Antibody Fv variants against archaeal signal recognition particle 19 kDa protein

The target was the archaeal signal recognition particle 19 kDa protein: MAYDDDTAIVLWPEYFDSGLTRAQGRRLPTALCVKQPSLDMIAKGAILLDLEYRVIEDKSYPSDWPSKRGCVRVEKGKMKKSEILPKIGEILVKNQK

The starting Fv was: VH: QITLKESGPTLVKPTQTLTLTCTVSGFSLTDYGVHWIRQPPGKALEWLGVIWGSGEKDYNAAFMSRLTITKDNSKNQVVLTMNNMDPVDTATYYCARIIRRTYSLVYWGQGTLVTVSS VL: DIQMTQSPSSLSASVGDRVTITCKASQDISSFLAWYQQKPGKAPKLLIYDASSRHTGVPDRFSGSGYGTDFTFTISSLQPEDIATYFCQQQLSTPWTFGQGTKLEIK

Modelled complex:
Amino acid sequence: MAYDDDTAIVLWPEYFDSGLTRAQGRRLPTALCVKQPSLDMIAKGAILLDLEYRVIEDKSYPSDWPSKRGCVRVEKGKMKKSEILPKIGEILVKNQK
Amino acid sequence: QITLKESGPTLVKPTQTLTLTCTVSGFSLTDYGVHWIRQPPGKALEWLGVIWGSGEKDYNAAFMSRLTITKDNSKNQVVLTMNNMDPVDTATYYCARIIRRTYSLVYWGQGTLVTVSS
Amino acid sequence: DIQMTQSPSSLSASVGDRVTITCKASQDISSFLAWYQQKPGKAPKLLIYDASSRHTGVPDRFSGSGYGTDFTFTISSLQPEDIATYFCQQQLSTPWTFGQGTKLEIK
């Protein structure tokens, strides 16, 4: 499972999805989540945090395997995953379309 | 202050392996990915791949079977290796880095023309 | 892979003319589009990023617009030094892909 990788962090849309339970993959309080977060929204969050990223369109989060929602893989830099996730969530909420 | 420079052979015979070195200055290879892009004469730019600060790589699937990108962080060098060269691979090869604010390739090497012919 | 289709492939215009170049993506790329200028024998130079933002030091006669799949690059008043090839690039997902370029010449 790549999202525990020390060299890069995988950001799954499910982490930030207000329509999912934590068992379904949500990793943040619903106040820091948005409806149906897209890969481009997450990627722009990475840019605002000064992180290099890449989009992987065909992968599925394990507990949501049929979805093929993709993911955004970011180069960690000095930030921990526990710092990045809430900051991405805040950016997504601020910039809801 | 930030520079990238490509070096290596300019003439390669068909079936041979191309090795190009990108030497960087003004930034750390652990902090930024380095991209390889080529441009056949008079044609569009083609993105070949990237080696990230972590050492992870992404390749264009069109070249993945014969393309390898490696680096030596302490020597400030990124190496492109492309096997089984063909005349259609004749191109100017660039290494490049983004500026994160723009997420766009801003720092480019001057490029090196590699000709593949018998 | 996301295909970038650029038009026209070449263009001839007079100094002072308004020049427009278009770029179409094969799928929605949001605003993840850049425009480059390339002069013969030189590496590309970034002009526009995020579809419409000018890079530092780029004259304000250069502009970009669009979102999703259809993008436009404009030179409001063509100058002699603008002779170059111009091309777009999507940067949403790898492989990053480029338009085939528009060769701009002055009459």
């Amino acid at each position: 499972m790549a999202y525990d990788d020390d060299t890069a962090i995988v950001l799954w849309p499910e982490y930030f999805d207000s329509g999912l339970t934590r068992a379904q993959g949500r990793r943040l309080p619903t106040a820091l989540c948005v409806k149906q977060p897209s890969l481009d929204m997450i990627a722009k969050g990475a840019i605002l945090l000064d992180l290099e990223y890449r989009v992987i369109e065909d992968k599925s989060y394990p507990s949501d395997w049929p979805s093929k929602r993709g993911c955004v893989r970011v180069e960690k830099g000095k930030m921990k995953k526990s710092e990045i996730l809430p900051k991405i969530g805040e950016i997504l909420v601020k910039n809801q379309k | 202050q930030i520079t990238l420079k490509e070096s290596g052979p300019t003439l390669v015979k068909p079936t041979q392996t191309l090795t190009l070195t990108c030497t960087v200055s003004g930034f750390s290879l652990t902090d930024y990915g380095v991209h390889w892009i080529r441009q056949p004469p008079g044609k569009a730019l083609e993105w070949l791949g990237v080696i990230w600060g972590s050492g992870e790589k992404d390749y264009n699937a069109a070249f993945m079977s014969r393309l390898t990108i490696t680096k030596d962080n302490s020597k400030n060098q990124v190496v492109l290796t492309m096997n089984n060269m063909d005349p259609v691979d004749t191109a100017t090869y660039y290494c490049a880095r983004i500026i994160r604010r723009t997420y766009s390739l801003v720092y480019w090497g001057q490029g090196t023309l590699v000709t593949v012919s018998s | 892979d996301i295909q970038m289709t650029q038009s026209p492939s070449s263009l001839s215009a007079s100094v002072g003319d308004r020049v427009t170049i278009t770029c179409k993506a094969s799928q929605d790329i949001s605003s993840f589009l850049a425009w480059y200028q390339q002069k013969p024998g030189k590496a590309p130079k970034l002009l526009i990023y995020d579809a419409s933002s000018r890079h530092t030091g780029v004259p304000d006669r250069f502009s970009g617009s669009g979102y999703g799949t259809d993008f436009t690059f404009t030179i409001s008043s063509l100058q002699p030094e603008d002779i170059a090839t111009y091309f777009c690039q999507q940067q949403l997902s790898t492989p990053w892909t480029f338009g085939q370029g528009t060769k701009l010449e002055i009459k």

The site ran from a target helix (D40, A43, K44, I47) through an acidic loop (D50 to E52) into a strand (Y53 to V55), with E57, R73 and E75 nearby. The light chain covered the helix and reached V55 and E57, while the heavy chain faced the loop, R54, R73 and E75. Both touched I47 and Y53.

Antibody residues are marked heavy or light, and numbering is sequential along each chain. All structures and binding effects here were predicted by a model, and none was measured. Each round was compared with the reference, meaning the best design up to that point.

1. Heavy D31G/S54G reduced predicted binding. Heavy S54 in CDR-H2 had rested against target T7 and hydrogen-bonded to target E75 through both backbone and side chain, whereas heavy D31 in CDR-H1 only grazed target E52. The variant could not be placed with confidence. Loss of the serine hydroxyl or looser loops could explain that, but the mutations were not tested separately.

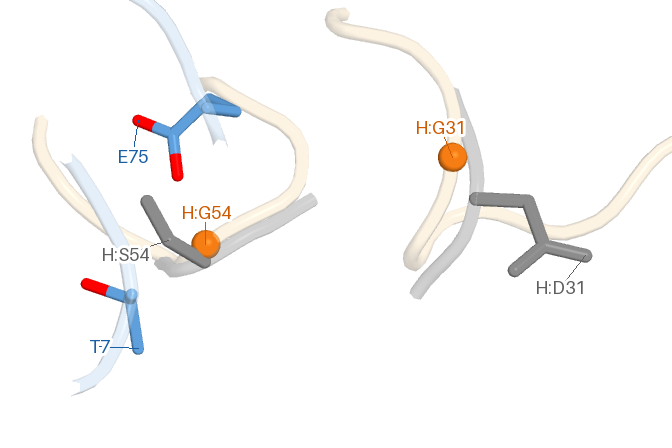
Heavy D31G/S54G near target T7 and E75, with old side chains in gray, new ones in orange and target residues in blue. Here and below, any dashes link polar atoms that lie close in one sampled model; a bond that most other predictions lack is treated as absent in the text.

2. Heavy W52Y was disfavored by the calculation. The CDR-H2 tryptophan had lain against target E52, R54 and E75, and no reliable pose emerged with tyrosine. In this background, the smaller ring may have covered too little of those long side chains.

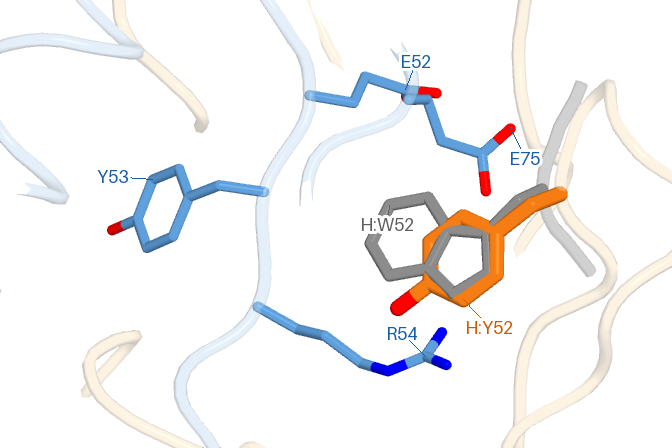
Heavy W52Y with target E52, Y53, R54 and E75.

3. With heavy D58S/light D50E, computed binding went down sharply. Both aspartates had formed salt bridges, heavy D58 in CDR-H2 with target R54 and light D50 in CDR-L2 with target K44. Serine removed one charge and glutamate extended the other by a carbon. Either could have upset the pairing, and the pose was too uncertain to say which.

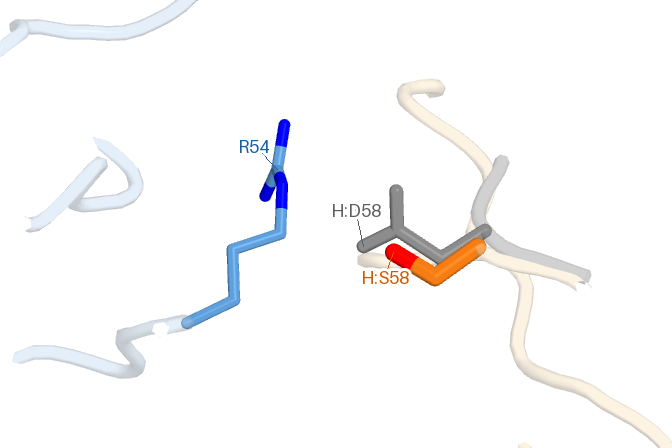
Heavy D58S beside target R54, with the variant laid onto the reference pose.

4. Heavy Y103R made the Fv less likely to bind, by the model. This CDR-H3 tyrosine had packed against target I47 and Y53 and hydrogen-bonded to the Y53 backbone. Arginine gave no dependable pose, probably because a flexible, charged side chain suited that largely nonpolar patch poorly.

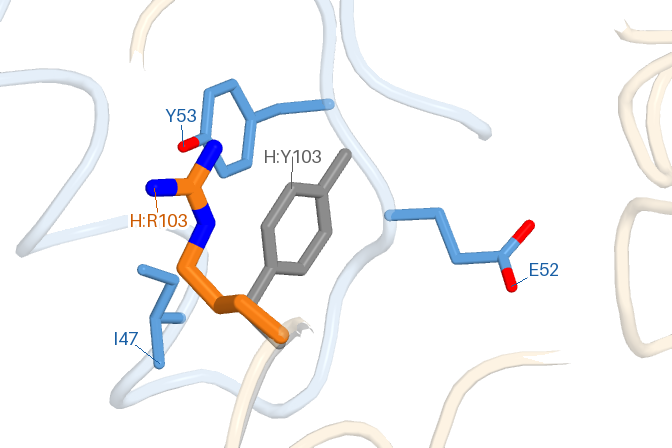
Heavy Y103R overlaid on the reference pose, with target I47, E52 and Y53.

5. Light S93G was predicted to diminish binding greatly, leaving the starting design as the reference. The CDR-L3 serine had sat against target V55, and the model found no convincing placement for the variant. So modest a contact hardly accounted for the drop, and glycine may also have made the loop too flexible.

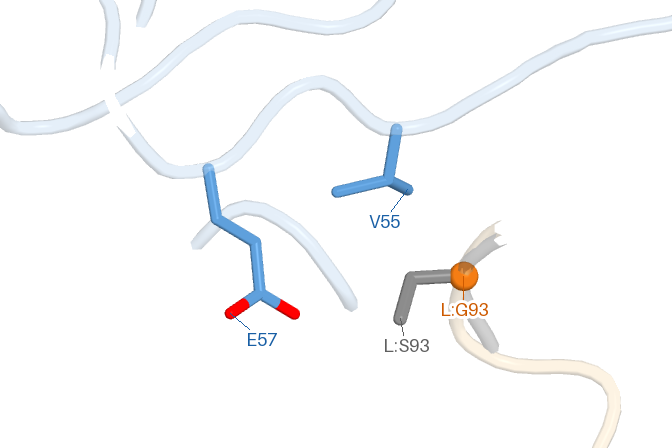
Light S93G overlaid on the reference pose, with target V55 and E57.

6. Heavy R100K improved predicted binding by a large margin and became the reference. The CDR-H3 arginine had packed against target D50 and E52, forming a salt bridge with the former. Lysine kept the packing without that bridge, so the contacts did not explain the gain. Possibly a slimmer cation fitted more easily beside the acidic loop.

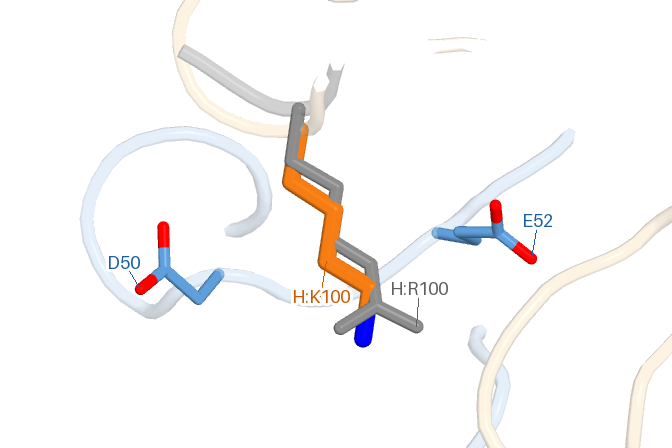
Heavy R100K with target D50 and E52.

7. Heavy W52Y/light S93K was favored by the calculation, and both mutations were carried forward. Light S93 had only brushed target V55 and E57 in the reference, while lysine packed against E57 and formed a salt bridge with it. Heavy Y52 retained contact with target E52 and E75 but not R54. Elsewhere, light F32 gained packing against target I47 and light L92 a backbone hydrogen bond to target Y53, while hydrogen bonds from light Q27 to target E57 and light S30 to target D40 disappeared. Given round 2, the lysine was the likelier contributor, but the background had changed and it was never tested alone.

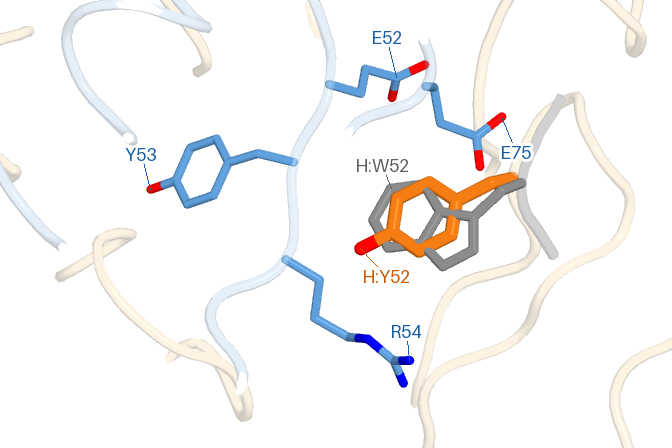
Heavy W52Y among target E52, Y53, R54 and E75.

8. Heavy Y32T/D58I lowered computed binding and was not kept. Heavy position 32 in CDR-H1 made only glancing contact with target E52 as either residue. Heavy I58 still lay against target R54 but could not replace the aspartate's salt bridge. Heavy E56 gained packing against that arginine, and light L92 lost its backbone bond to target Y53. The missing charge was a plausible cause, consistent with round 3, although neither round isolated it.

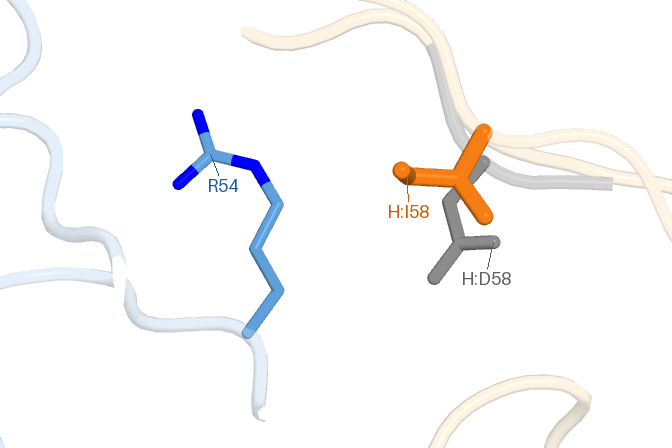
Heavy D58I beside target R54.

9. Light Q91Y was predicted to boost binding and joined the reference. This CDR-L3 position made a backbone hydrogen bond to target Y53 both before and after, and the only other change was that heavy Y52 stopped packing against target E52. The contacts thus offered no clear explanation. The ring may have filled space within the Fv and steadied the loop.

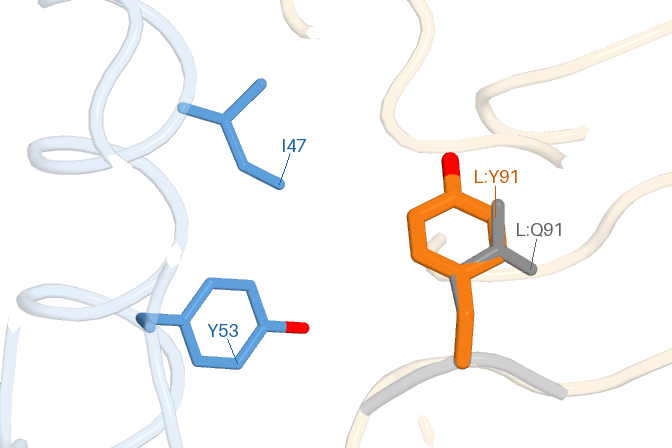
Light Q91Y with target I47 and Y53.

10. Heavy G33N greatly reduced predicted binding. Asparagine kept this CDR-H1 position's backbone hydrogen bond to target E52 and added packing and a side-chain hydrogen bond there, while light L92 lost its backbone bond to target Y53. The added contacts may have come at the price of crowding, or of strain in a backbone shape that suited glycine.

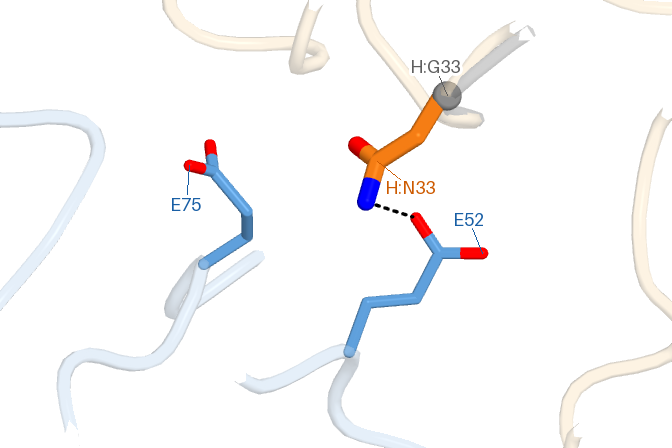
Heavy G33N with target E52 and E75.

11. Heavy Y103L/light K93E was strongly disfavored by the calculation. Heavy Y103 had been touching target I47, E52 and Y53, and leucine offered neither its flat ring nor its hydroxyl. Light K93 had lain along target V55 and paired with target E57, which a glutamate would be expected to repel. No trustworthy pose emerged, and the two effects could not be separated.

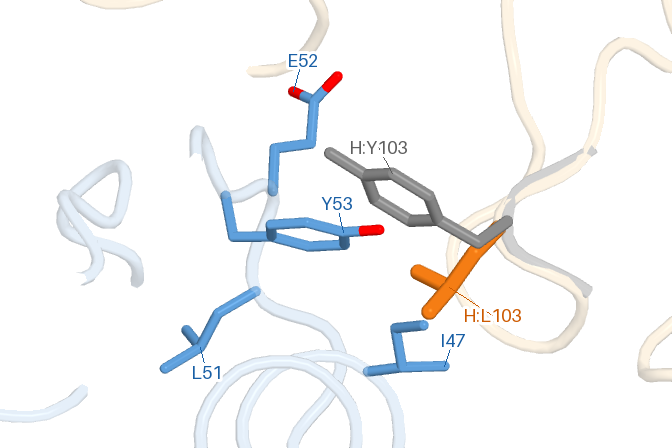
Heavy Y103L overlaid on the reference pose, with target I47, L51, E52 and Y53.

12. After heavy Y103G, computed binding fell steeply. The tyrosine's packing and its hydrogen bond to the target Y53 backbone gave way to faint contact with target I47 and L48, and the Fv shifted. Heavy G33 moved its backbone bond from target E52 to D50, heavy Y52 left target E75 for D50 and L51, and heavy S54 lost its backbone bond to target E75. This suggested that the tyrosine helped position the whole heavy chain.

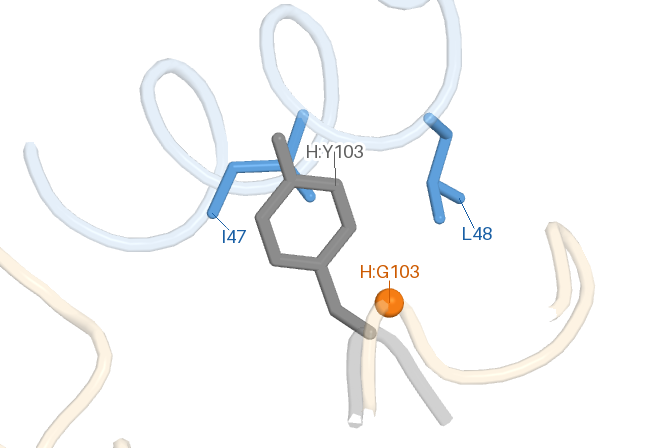
Heavy Y103G with target I47 and L48, with the reference Fv laid onto the new pose.

13. Light F32S/D50F left the Fv far less likely to bind, by the model. Light F32 in CDR-L1 had spread across target D40, A43, K44, I47 and Y53, whereas serine made no lasting contact. The phenylalanine at light 50 reached target I47 but gave up the salt bridge to target K44. A ring in the new position apparently could not make up for the combined losses along the helix.

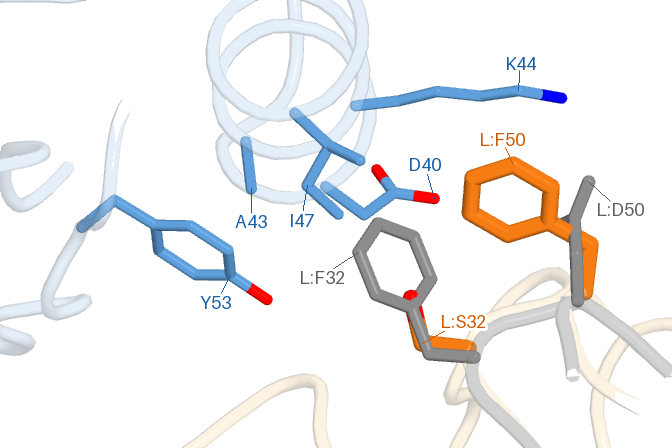
Light F32S/D50F with target D40, A43, K44, I47 and Y53.

14. Heavy L105E was predicted to diminish binding severely. The leucine had no persistent contact with the target, and the variant's placement was uncertain, so direct contacts did not explain the result. Lying near the base of CDR-H3, the leucine may have supported the loop or the pairing of the chains, where a buried charge would be costly.

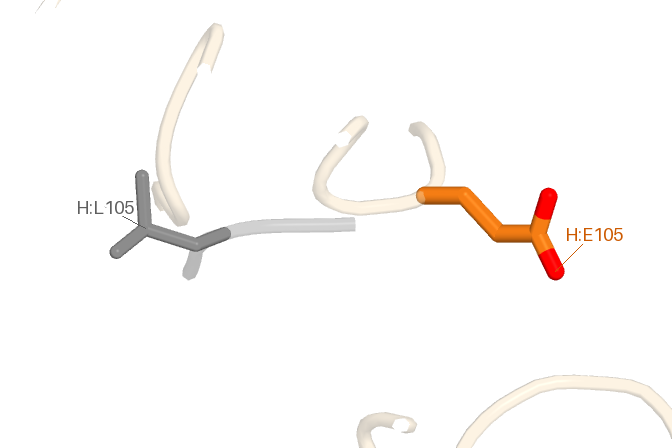
Heavy L105E overlaid on the reference pose, with no target residue near enough to draw.

15. With heavy Y103T, predicted binding was much reduced. Threonine still touched target Y53 but lost the hydrogen bond to its backbone and the packing against target I47 and E52. Heavy R101 gained a backbone hydrogen bond to target D50, while light L92 lost its own to target Y53. A hydroxyl on so short a side chain presumably lacked the tyrosine's reach.

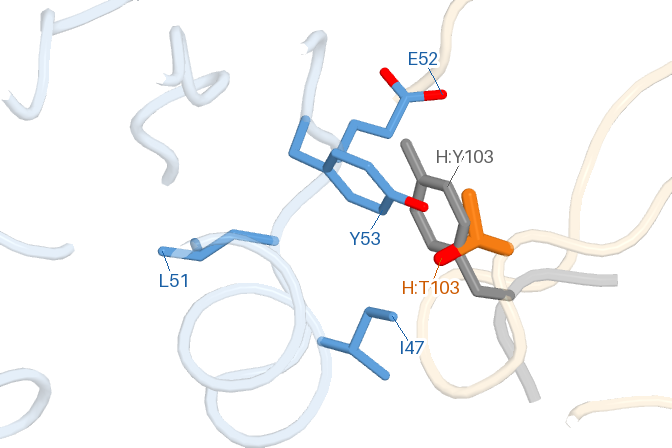
Heavy Y103T with target I47, L51, E52 and Y53.

The best design overall was the reference from round 9, carrying heavy W52Y/R100K and light Q91Y/S93K. Its predicted binding was greatly improved over the start, and its interface was modelled with confidence.

Its sequence was: VH: QITLKESGPTLVKPTQTLTLTCTVSGFSLTDYGVHWIRQPPGKALEWLGVIYGSGEKDYNAAFMSRLTITKDNSKNQVVLTMNNMDPVDTATYYCARIIKRTYSLVYWGQGTLVTVSS VL: DIQMTQSPSSLSASVGDRVTITCKASQDISSFLAWYQQKPGKAPKLLIYDASSRHTGVPDRFSGSGYGTDFTFTISSLQPEDIATYFCQQYLKTPWTFGQGTKLEIK

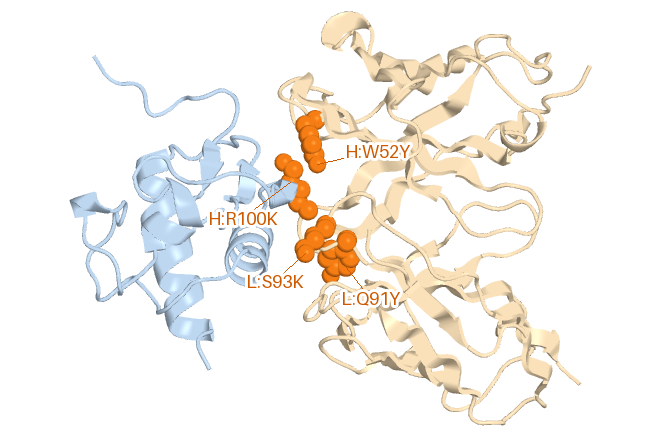
The final complex, with the target in pale blue, the Fv in pale orange and side chains that differ from the start as orange spheres.

Against this target, the predictions favored an aromatic center over target I47 and Y53. Tyrosine at heavy 103 had the clearest support, since arginine, glycine and threonine each fared worse alone. Light F32 covered the adjoining helix, and light Y91 and L92 made backbone hydrogen bonds to target Y53, with tyrosine preferred to glutamine at light 91.

Around that center, they favored complementary charges: lysine rather than arginine at heavy 100 beside target D50 and E52, lysine at light 93 for target E57, and aspartates at light 50 and heavy 58 facing target K44 and R54. The last three preferences rested on paired mutations, and heavy D58 ended up packing against target R54 without a salt bridge. Target E75 was met by serine at heavy 54 and an aromatic ring at heavy 52, where tyrosine was favored only in combination with the two lysines.

The calculation argued against shrinking the central rings, removing or reversing the paired charges, and putting glycine at light 93. It also disfavored replacing heavy G33 with asparagine despite the added contacts, and charging heavy L105 even though that leucine made no steady contact with the target.